User: The target is a 2'-5' RNA ligase family protein.

Target sequence: MRNLIMVAFAEPVAEGQEFRRTDWPLHITLVRFDVGNDGDTARFAGLAEMPAKQALGTVLAVGGDDRFGRQGSVPVSLVEADPALQALHDSLVQAVEQVSGRVASPHHTRRNFRPHVSHHGDKRLNQGDAVVLGQIALVDMAPDGNHTIRRILELWELRK

Starting binder: MLTKKEIIEFAINFFYNLQDDFEEYGYYKIIEDSEAFDKAQEKFIEFLKKNPEKAYKLLSKTFKTEKDFDKKYKEVIEDGNFSFVLKLLKEV

Predicted complex (target, then binder):
């Protein structure tokens, strides 16, 4: 089983980049999912290419702060609703289903999609910031079976 | 019907997904000490990896299909019911 996530990074990254699970670059989670094998990973990446390319260049607005979870334990910056971001998310969820993958948090998909950027101490986005969808990535949540690090498998980038 | 290998893999994935949901969305506070809970989950995951026969014997009492895992995950995420998870973590 492969543990995967699609994200839009709000900080510069490179294909093949690794980082610790505690040291994520700022990002918007698009969909977290599992697939059965490496073949399904490759099939998903193929299906994700067009939706990712169509979303690149979208300008998003950062909204207010919120706290997610029971008792508000997860501080986040909300991303204001955007039809292109919603369409990207919906297309990626459909791509997961097409490869017989499993969405990891089905309660936060489609109509319940709540785009946000989690804070990492003082590292955060602020209300009124603009985020350009400049780098959309497929990330391995357990490269070589190691769940303490993450690895960028595919990176779709806005030119320049 | 899931194979023995699949049951163990799905169980490991169950706990990693629960950790990731806490990290991303903060859905539930099981105990006042979330660090102790994370350590207990990590210990249980290592048990599952290193003791496949004992893990299968324990897990197959509850899990036979993928839907069995989905039902238990939903109890945690939607209902805030951690009683089953806490029971499993005590086995190690």
């Amino acid at each position: 089983m492969r543990n995967l996530i699609m994200v839009a990074f709000a900080e510069p990254v490179a294909e093949g980049q690794e980082f610790r699970r505690t040291d994520w670059p700022l990002h918007i989670t698009l969909v977290r999912f599992d697939v059965g094998n490496d073949g399904d990973t490759a099939r998903f990446a193929g299906l994700a290419e067009m939706p990712a390319k169509q979303a690149l260049g979208t300008v998003l607005a950062v909204g207010g702060d919120d706290r997610f979870g029971r008792q508000g334990s997860v501080p986040v910056s909300l991303v204001e609703a955007d039809p292109a971001l919603q369409a990207l998310h919906d297309s990626l969820v459909q791509a997961v289903e097409q490869v017989s993958g499993r969405v990891a948090s089905p309660h936060h998909t489609r109509r319940n999609f709540r785009p946000h950027v989690s804070h990492h101490g003082d590292k955060r986005l602020n209300q009124g910031d603009a985020v350009v969808l400049g780098q959309i990535a497929l990330v391995d949540m357990a490269p070589d079976g190691n769940h303490t690090i993450r690895r960028i498998l595919e990176l779709w980038e806005l030119r320049k | 019907m899931l194979t023995k290998k699949e049951i163990i893999e799905f169980a490991i994935n169950f706990f990693y997904n629960l950790q990731d949901d806490f990290e991303e969305y903060g859905y539930y506070k099981i105990i006042e000490d979330s660090e102790a809970f994370d350590k207990a989950q990590e210990k249980f995951i290592e048990f599952l990896k290193k003791n496949p026969e004992k893990a299968y014997k324990l897990l197959s009492k509850t899990f036979k299909t993928e839907k069995d895992f989905d039902k238990k995950y939903k109890e945690v995420i939607e209902d805030g019911n951690f009683s089953f998870v806490l029971k499993l973590l005590k086995e190690v």

All structures here are predicted, and effects on binding are judged from their computed interface scores rather than measured.

What does E24->P in the binder's first helix do?

Advisor: It is predicted to weaken binding. E24 hydrogen-bonds to target T29 and H116 and rests against that histidine; with proline, the binder cannot be placed reliably. Proline lacks the carboxylate and tends to distort helices, and either could contribute. The starting design remains the baseline.

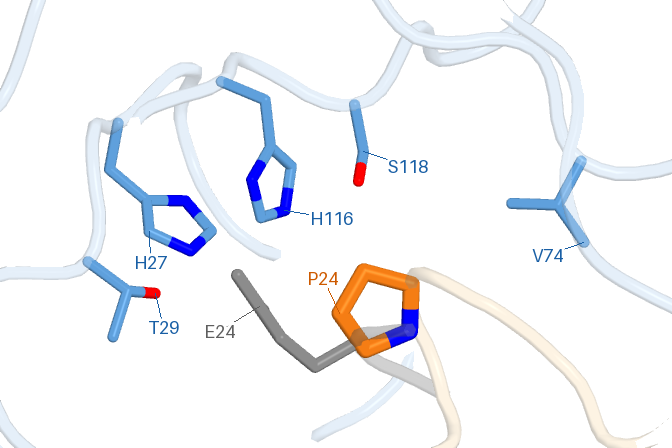
E24->P is shown near target T29 and H116, with the old side chain gray, the new one orange and target residues blue. Each close-up shows one of several predicted models, with close polar atoms joined by dashes; the text goes by what most predictions agree on, which may be fewer bonds.

User: What about N17->R, in the same helix?

Advisor: This variant is a poorer predicted binder. N17 hydrogen-bonds to target D34 and has a backbone hydrogen bond with target R32. Arginine leaves the binding arrangement uncertain. It could in principle pair with D34, but may be too long for the site and brings positive charge near R32.

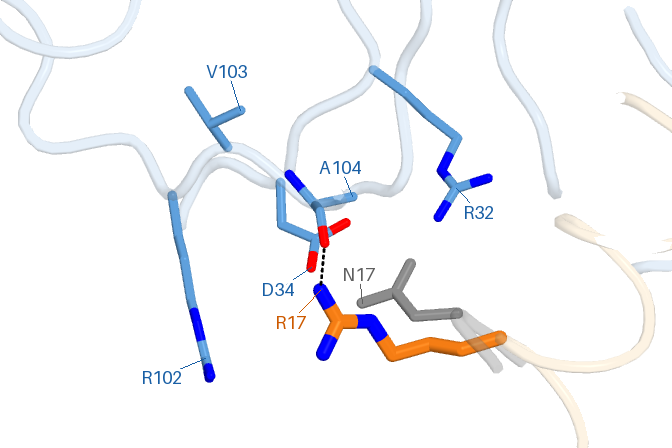
Binder N17->R is shown with target R32, D34 and R102.

User: How do E9->D and E23->Q fare together?

Advisor: The pair underperforms in silico. In helix 1, E9 only grazes target M1, whereas E23 forms a salt bridge with target R21. The mutant gives no dependable complex. Removing the charge that faces R21 is a plausible cause, but this step does not separate the mutations.

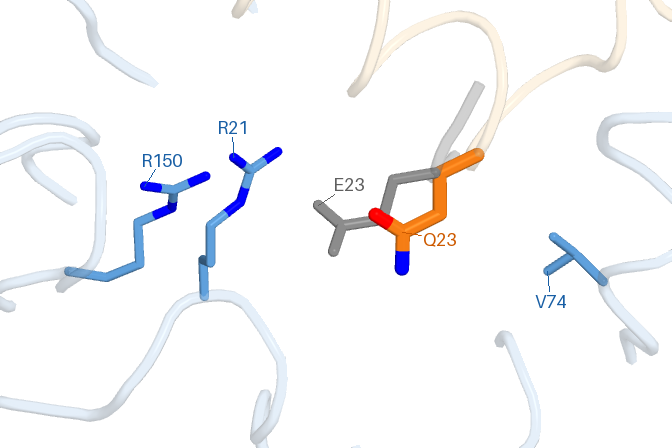
Binder E23->Q is shown with target R21, V74 and R150.

User: And Y16->M?

Advisor: It is inferior by the score. The Y16 ring, on helix 1, lies against target H147, and with methionine the binder's placement becomes uncertain. A flexible side chain may support that histidine less well than a more rigid one.

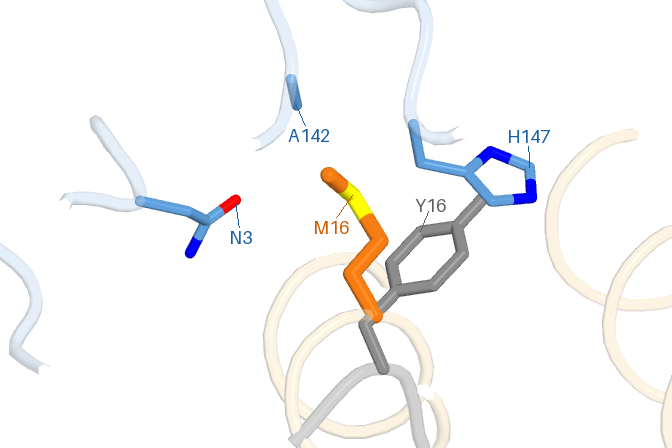
Binder Y16->M appears beside target N3, A142 and H147.

User: What happens with Y25->L, at the end of helix 1?

Advisor: Binding is predicted to weaken. Y25 nestles among target F68, H108 and H116, and its backbone hydrogen-bonds to that of target G69. No reliable arrangement emerges for leucine. It could still offer the backbone bond, which suggests that these aromatic neighbours prefer a broad, flat ring.

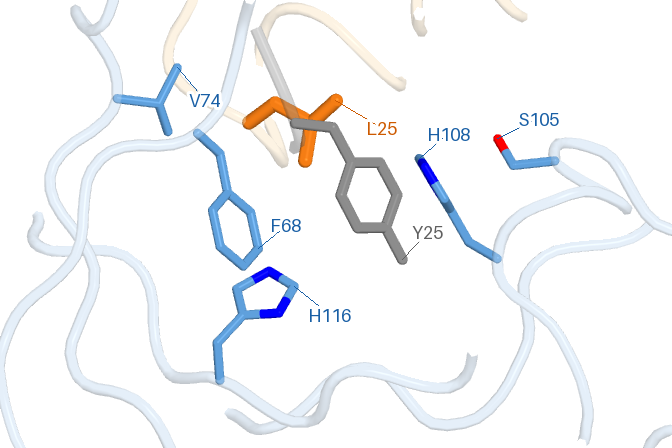
Binder Y25->L is shown among target F68, H108 and H116.

User: What does D20->A in helix 1 do?

Advisor: It gives a far better predicted binder and becomes the baseline. D20 lies against target R32 and M141 and forms a salt bridge with target R150; alanine keeps only the R32 contact. Elsewhere, binder N17 trades its backbone hydrogen bond with R32 for a side-chain one, binder E24 settles against target T29, and binder Y28 meets target R70.

A carboxylate in this position may cost more to strip of water than its salt bridge repays. Alanine is also small and favors helices, which could help its neighbours seat themselves.

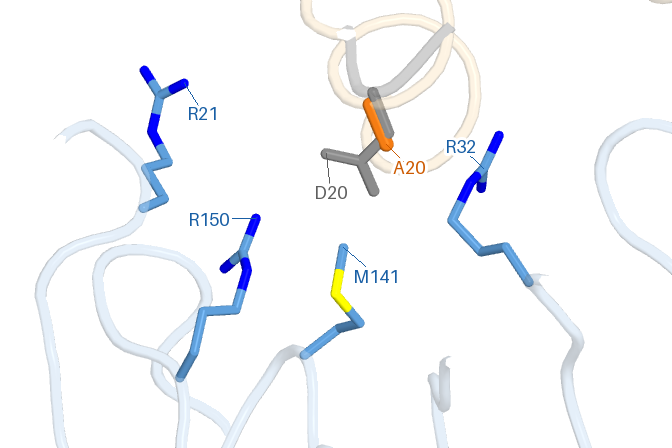
Binder D20->A is shown with target R32, M141 and R150.

User: With A20 in place, what about Q19->L?

Advisor: Predicted binding is about the same, so the baseline keeps Q19. This helix 1 glutamine touches target R21, while leucine leans on target H147. Binder Y16 gains contact with target A142 and a hydrogen bond to the target G145 backbone, and binder N17 replaces N13 in bonding to target N3. However, binder D21 loses its salt bridge to target R32 and its hydrogen bond to target S105. The gains and losses seem to cancel.

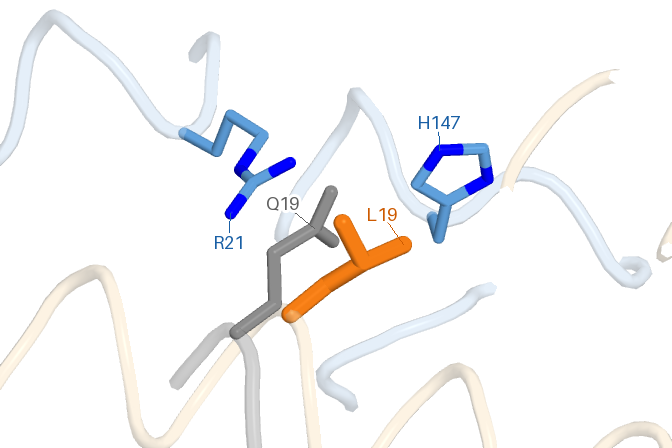
Binder Q19->L appears with target R21 and H147.

User: How does N17->W fare?

Advisor: It underperforms the baseline by a wide margin in silico. N17 now hydrogen-bonds to target R32 and D34, and tryptophan yields no trustworthy complex. A small amide can both donate and accept hydrogen bonds, a role the bulky indole probably cannot fill.

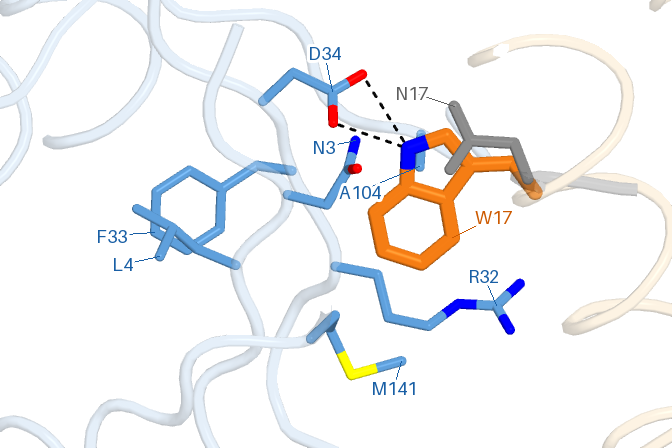
Binder N17->W is shown with target N3, R32 and D34.

User: What about combining E24->Y with D70->E?

Advisor: The combination is predicted to weaken binding greatly. E24 hydrogen-bonds to and rests against target T29 and H116, while D70, on binder helix 4, forms a salt bridge with target R102. The mutant cannot be positioned with confidence. Replacing a carboxylate with a large ring is more drastic than lengthening an acid, but neither mutation is tested alone.

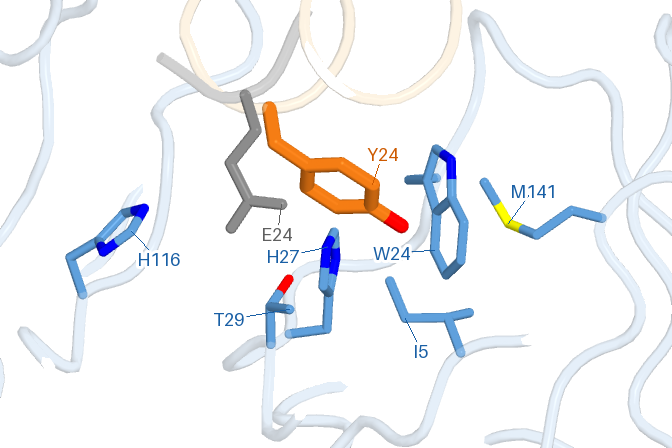
Binder E24->Y is shown with target H27, T29 and H116.

User: And I77->L, on helix 4?

Advisor: It is far inferior by the score. Both isoleucine and leucine contact target H107, and the only loss is the packing of binder E24 against target H116. The contacts do not really explain so large a drop, though isoleucine's particular branching may matter.

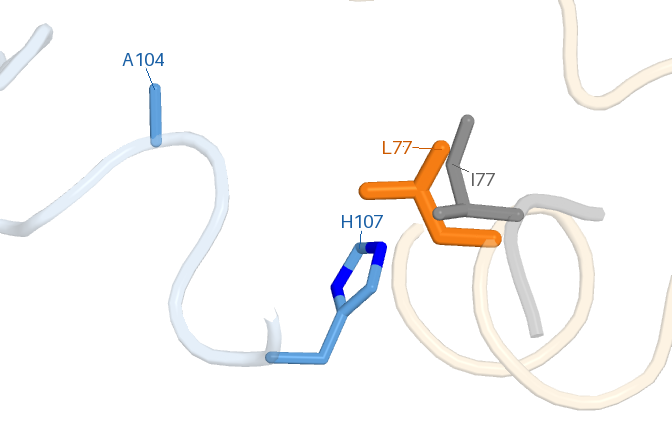
Binder I77->L appears beside target A104 and H107.

User: What does I77->H do at that position?

Advisor: It makes a poorer predicted binder. Histidine gives up isoleucine's contact with target H107 and only brushes target S105 and H108. Binder E23 gains a salt bridge to target R150, but binder Y28 parts from target R70. A flat, polar ring seems a poor match for the surface isoleucine covers.

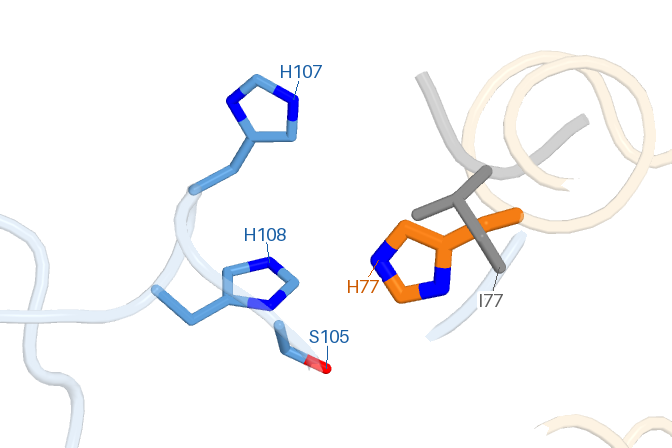
Binder I77->H is shown with target S105, H107 and H108.

User: How does N17->R behave on the baseline carrying A20?

Advisor: It is predicted to weaken binding sharply. Asparagine's hydrogen bonds to target R32 and D34 give way to a complex with no dependable arrangement. Together with the tryptophan result, this suggests that the site needs a compact polar side chain.

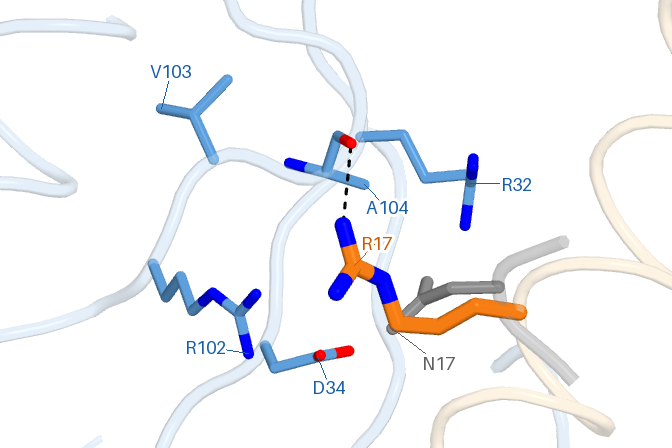
Binder N17->R is drawn near target R32, D34 and A104.

User: What about Y16->I?

Advisor: It outperforms the baseline in silico and is carried forward with A20. Isoleucine keeps tyrosine's contact with target H147 and also reaches target N3. Binder helix 2 gains contacts too: D38 forms a salt bridge with target R21, and E42 touches and hydrogen-bonds to H147. Binder K29 loses its contact with target Q71.

Isoleucine is smaller than tyrosine and stiffer than methionine, so it may support H147 while leaving room for helix 2.

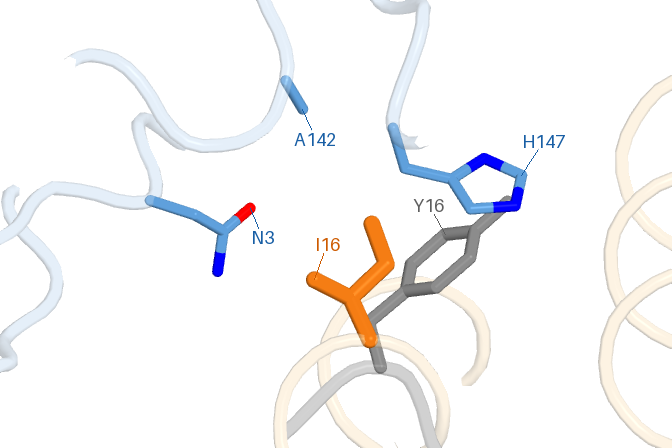
Binder Y16->I is shown with target N3, A142 and H147.

User: What happens with I77->R on that baseline?

Advisor: The result is a much poorer predicted binder. Arginine hydrogen-bonds to target S105 and H108 instead of lying against H107. Binder E23 and K29 gain contacts with target R21 and Q71, respectively, while binder E42 loses its hydrogen bond to target H147. The new polar bonds apparently cannot replace isoleucine's fit.

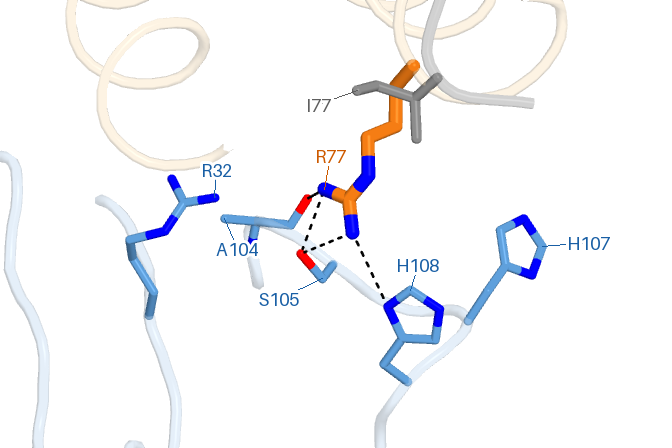
Binder I77->R appears with target S105, H107 and H108.

User: How about N13->S together with A20->W?

Advisor: This pair is far inferior by the score. In helix 1, serine keeps asparagine's hydrogen bonds to target N3 and D34 but loses its contact with target M1. Tryptophan retains alanine's contact with target R32 and extends to target I5, W24 and M141, while binder E42 loses its hydrogen bond to target H147. The large ring may disturb the surrounding fit despite touching more surface, but its effect cannot be separated from serine's.

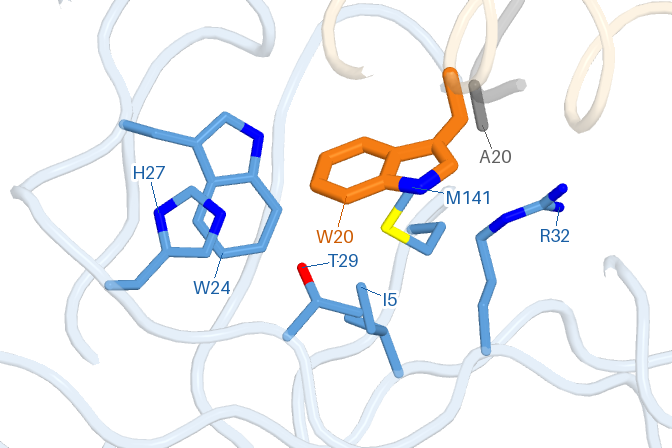
Binder A20->W is shown among target I5, W24, R32 and M141.

User: And N13->Y by itself?

Advisor: It underperforms heavily in silico. N13 sits against target M1 and hydrogen-bonds to target N3 and D34, whereas the tyrosine variant has no reliable placement. The ring is probably too large to reproduce the amide's close polar contacts.

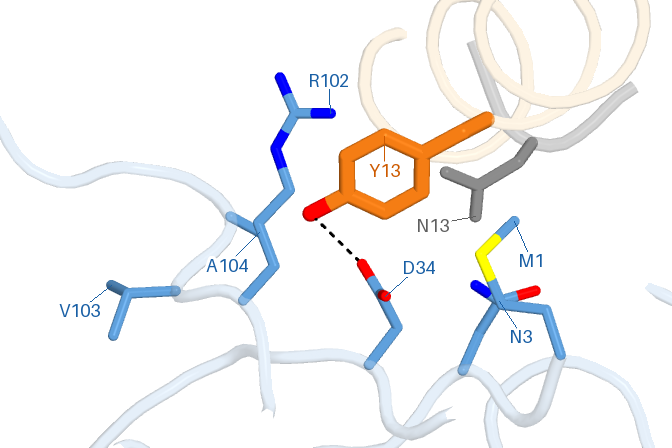
Binder N13->Y is shown with target M1, N3 and D34.

User: What do E42->D and F84->L do together?

Advisor: They are predicted to strengthen binding, and both join the baseline. On helix 2, aspartate keeps glutamate's salt bridge to target R21 and hydrogen bond to target H147, though it no longer packs against that histidine. Position 84, on helix 5, has no consistent target contact with either side chain. A shorter acid might hold the same partners with less loss of freedom, or leucine might alter the binder's own packing. The contacts do not settle which mutation helps.

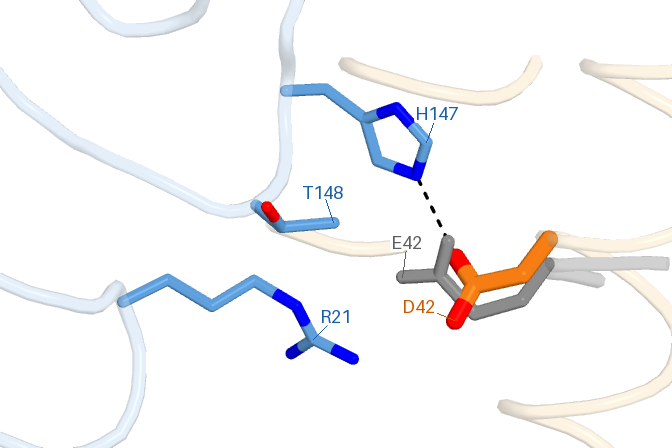
Binder E42->D appears with target R21, H147 and T148.

User: What about Y25->L with G26->V?

Advisor: Predicted binding is much weaker, and the baseline stays as it is. Y25 lies among target F68, H108 and H116 and shares a backbone hydrogen bond with target G69. G26, in the following binder loop, just skims target G69, S73 and V74. The mutant gives no trustworthy complex. Y25->L alone is already unfavorable in the starting design; valine may also restrict the turn, but its share is unknown.

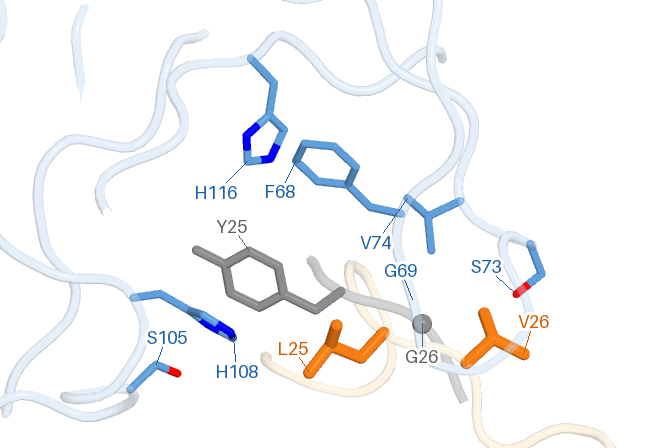
Binder Y25->L and G26->V are shown with target F68, G69, V74, H108 and H116.

User: Which design is best overall?

Advisor: The one carrying Y16->I, D20->A, E42->D and F84->L. It is a far better predicted binder than the start, and its interface is modelled with confidence.

Final binder: MLTKKEIIEFAINFFINLQADFEEYGYYKIIEDSEAFDKAQDKFIEFLKKNPEKAYKLLSKTFKTEKDFDKKYKEVIEDGNFSLVLKLLKEV

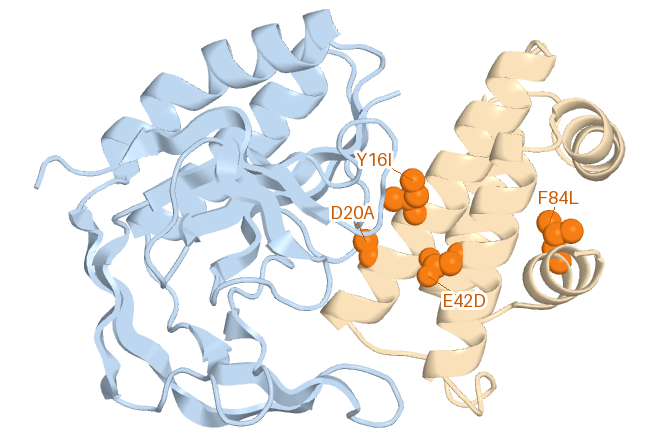
The whole final complex is shown with the target pale blue, the binder pale orange and the side chains that differ from the start as orange spheres.

User: What does this target want from a binder?

Advisor: The predictions favor an interface built mainly on binder helix 1. Compact amides suit it at N13 and N17, which hydrogen-bond within the target's N3, R32 and D34 patch. Binder E24 supplies a carboxylate for target T29 and H116, and binder Y25 an aromatic ring for target F68, H108 and H116. Position 20 does best with a small, neutral alanine against target R32, and position 16 with a branched isoleucine against target H147.

Around these, binder acids meet the target's arginines: D21 pairs with R32, E23 with R21 and R150, D38 and D42 with R21, and E66 and D70 with R102, although none of these acids is tested alone. On helix 4, isoleucine at 77 suits target H107 better than leucine, histidine or arginine.

The predictions disfavor bulky residues at binder positions 13 and 17, methionine at 16, proline at 24 and leucine at 25. Large rings at 20 and 24 are also suspect, on evidence from paired mutations only. Fit appears to matter more than added contacts, since even a salt bridge can be worth giving up for a smaller side chain.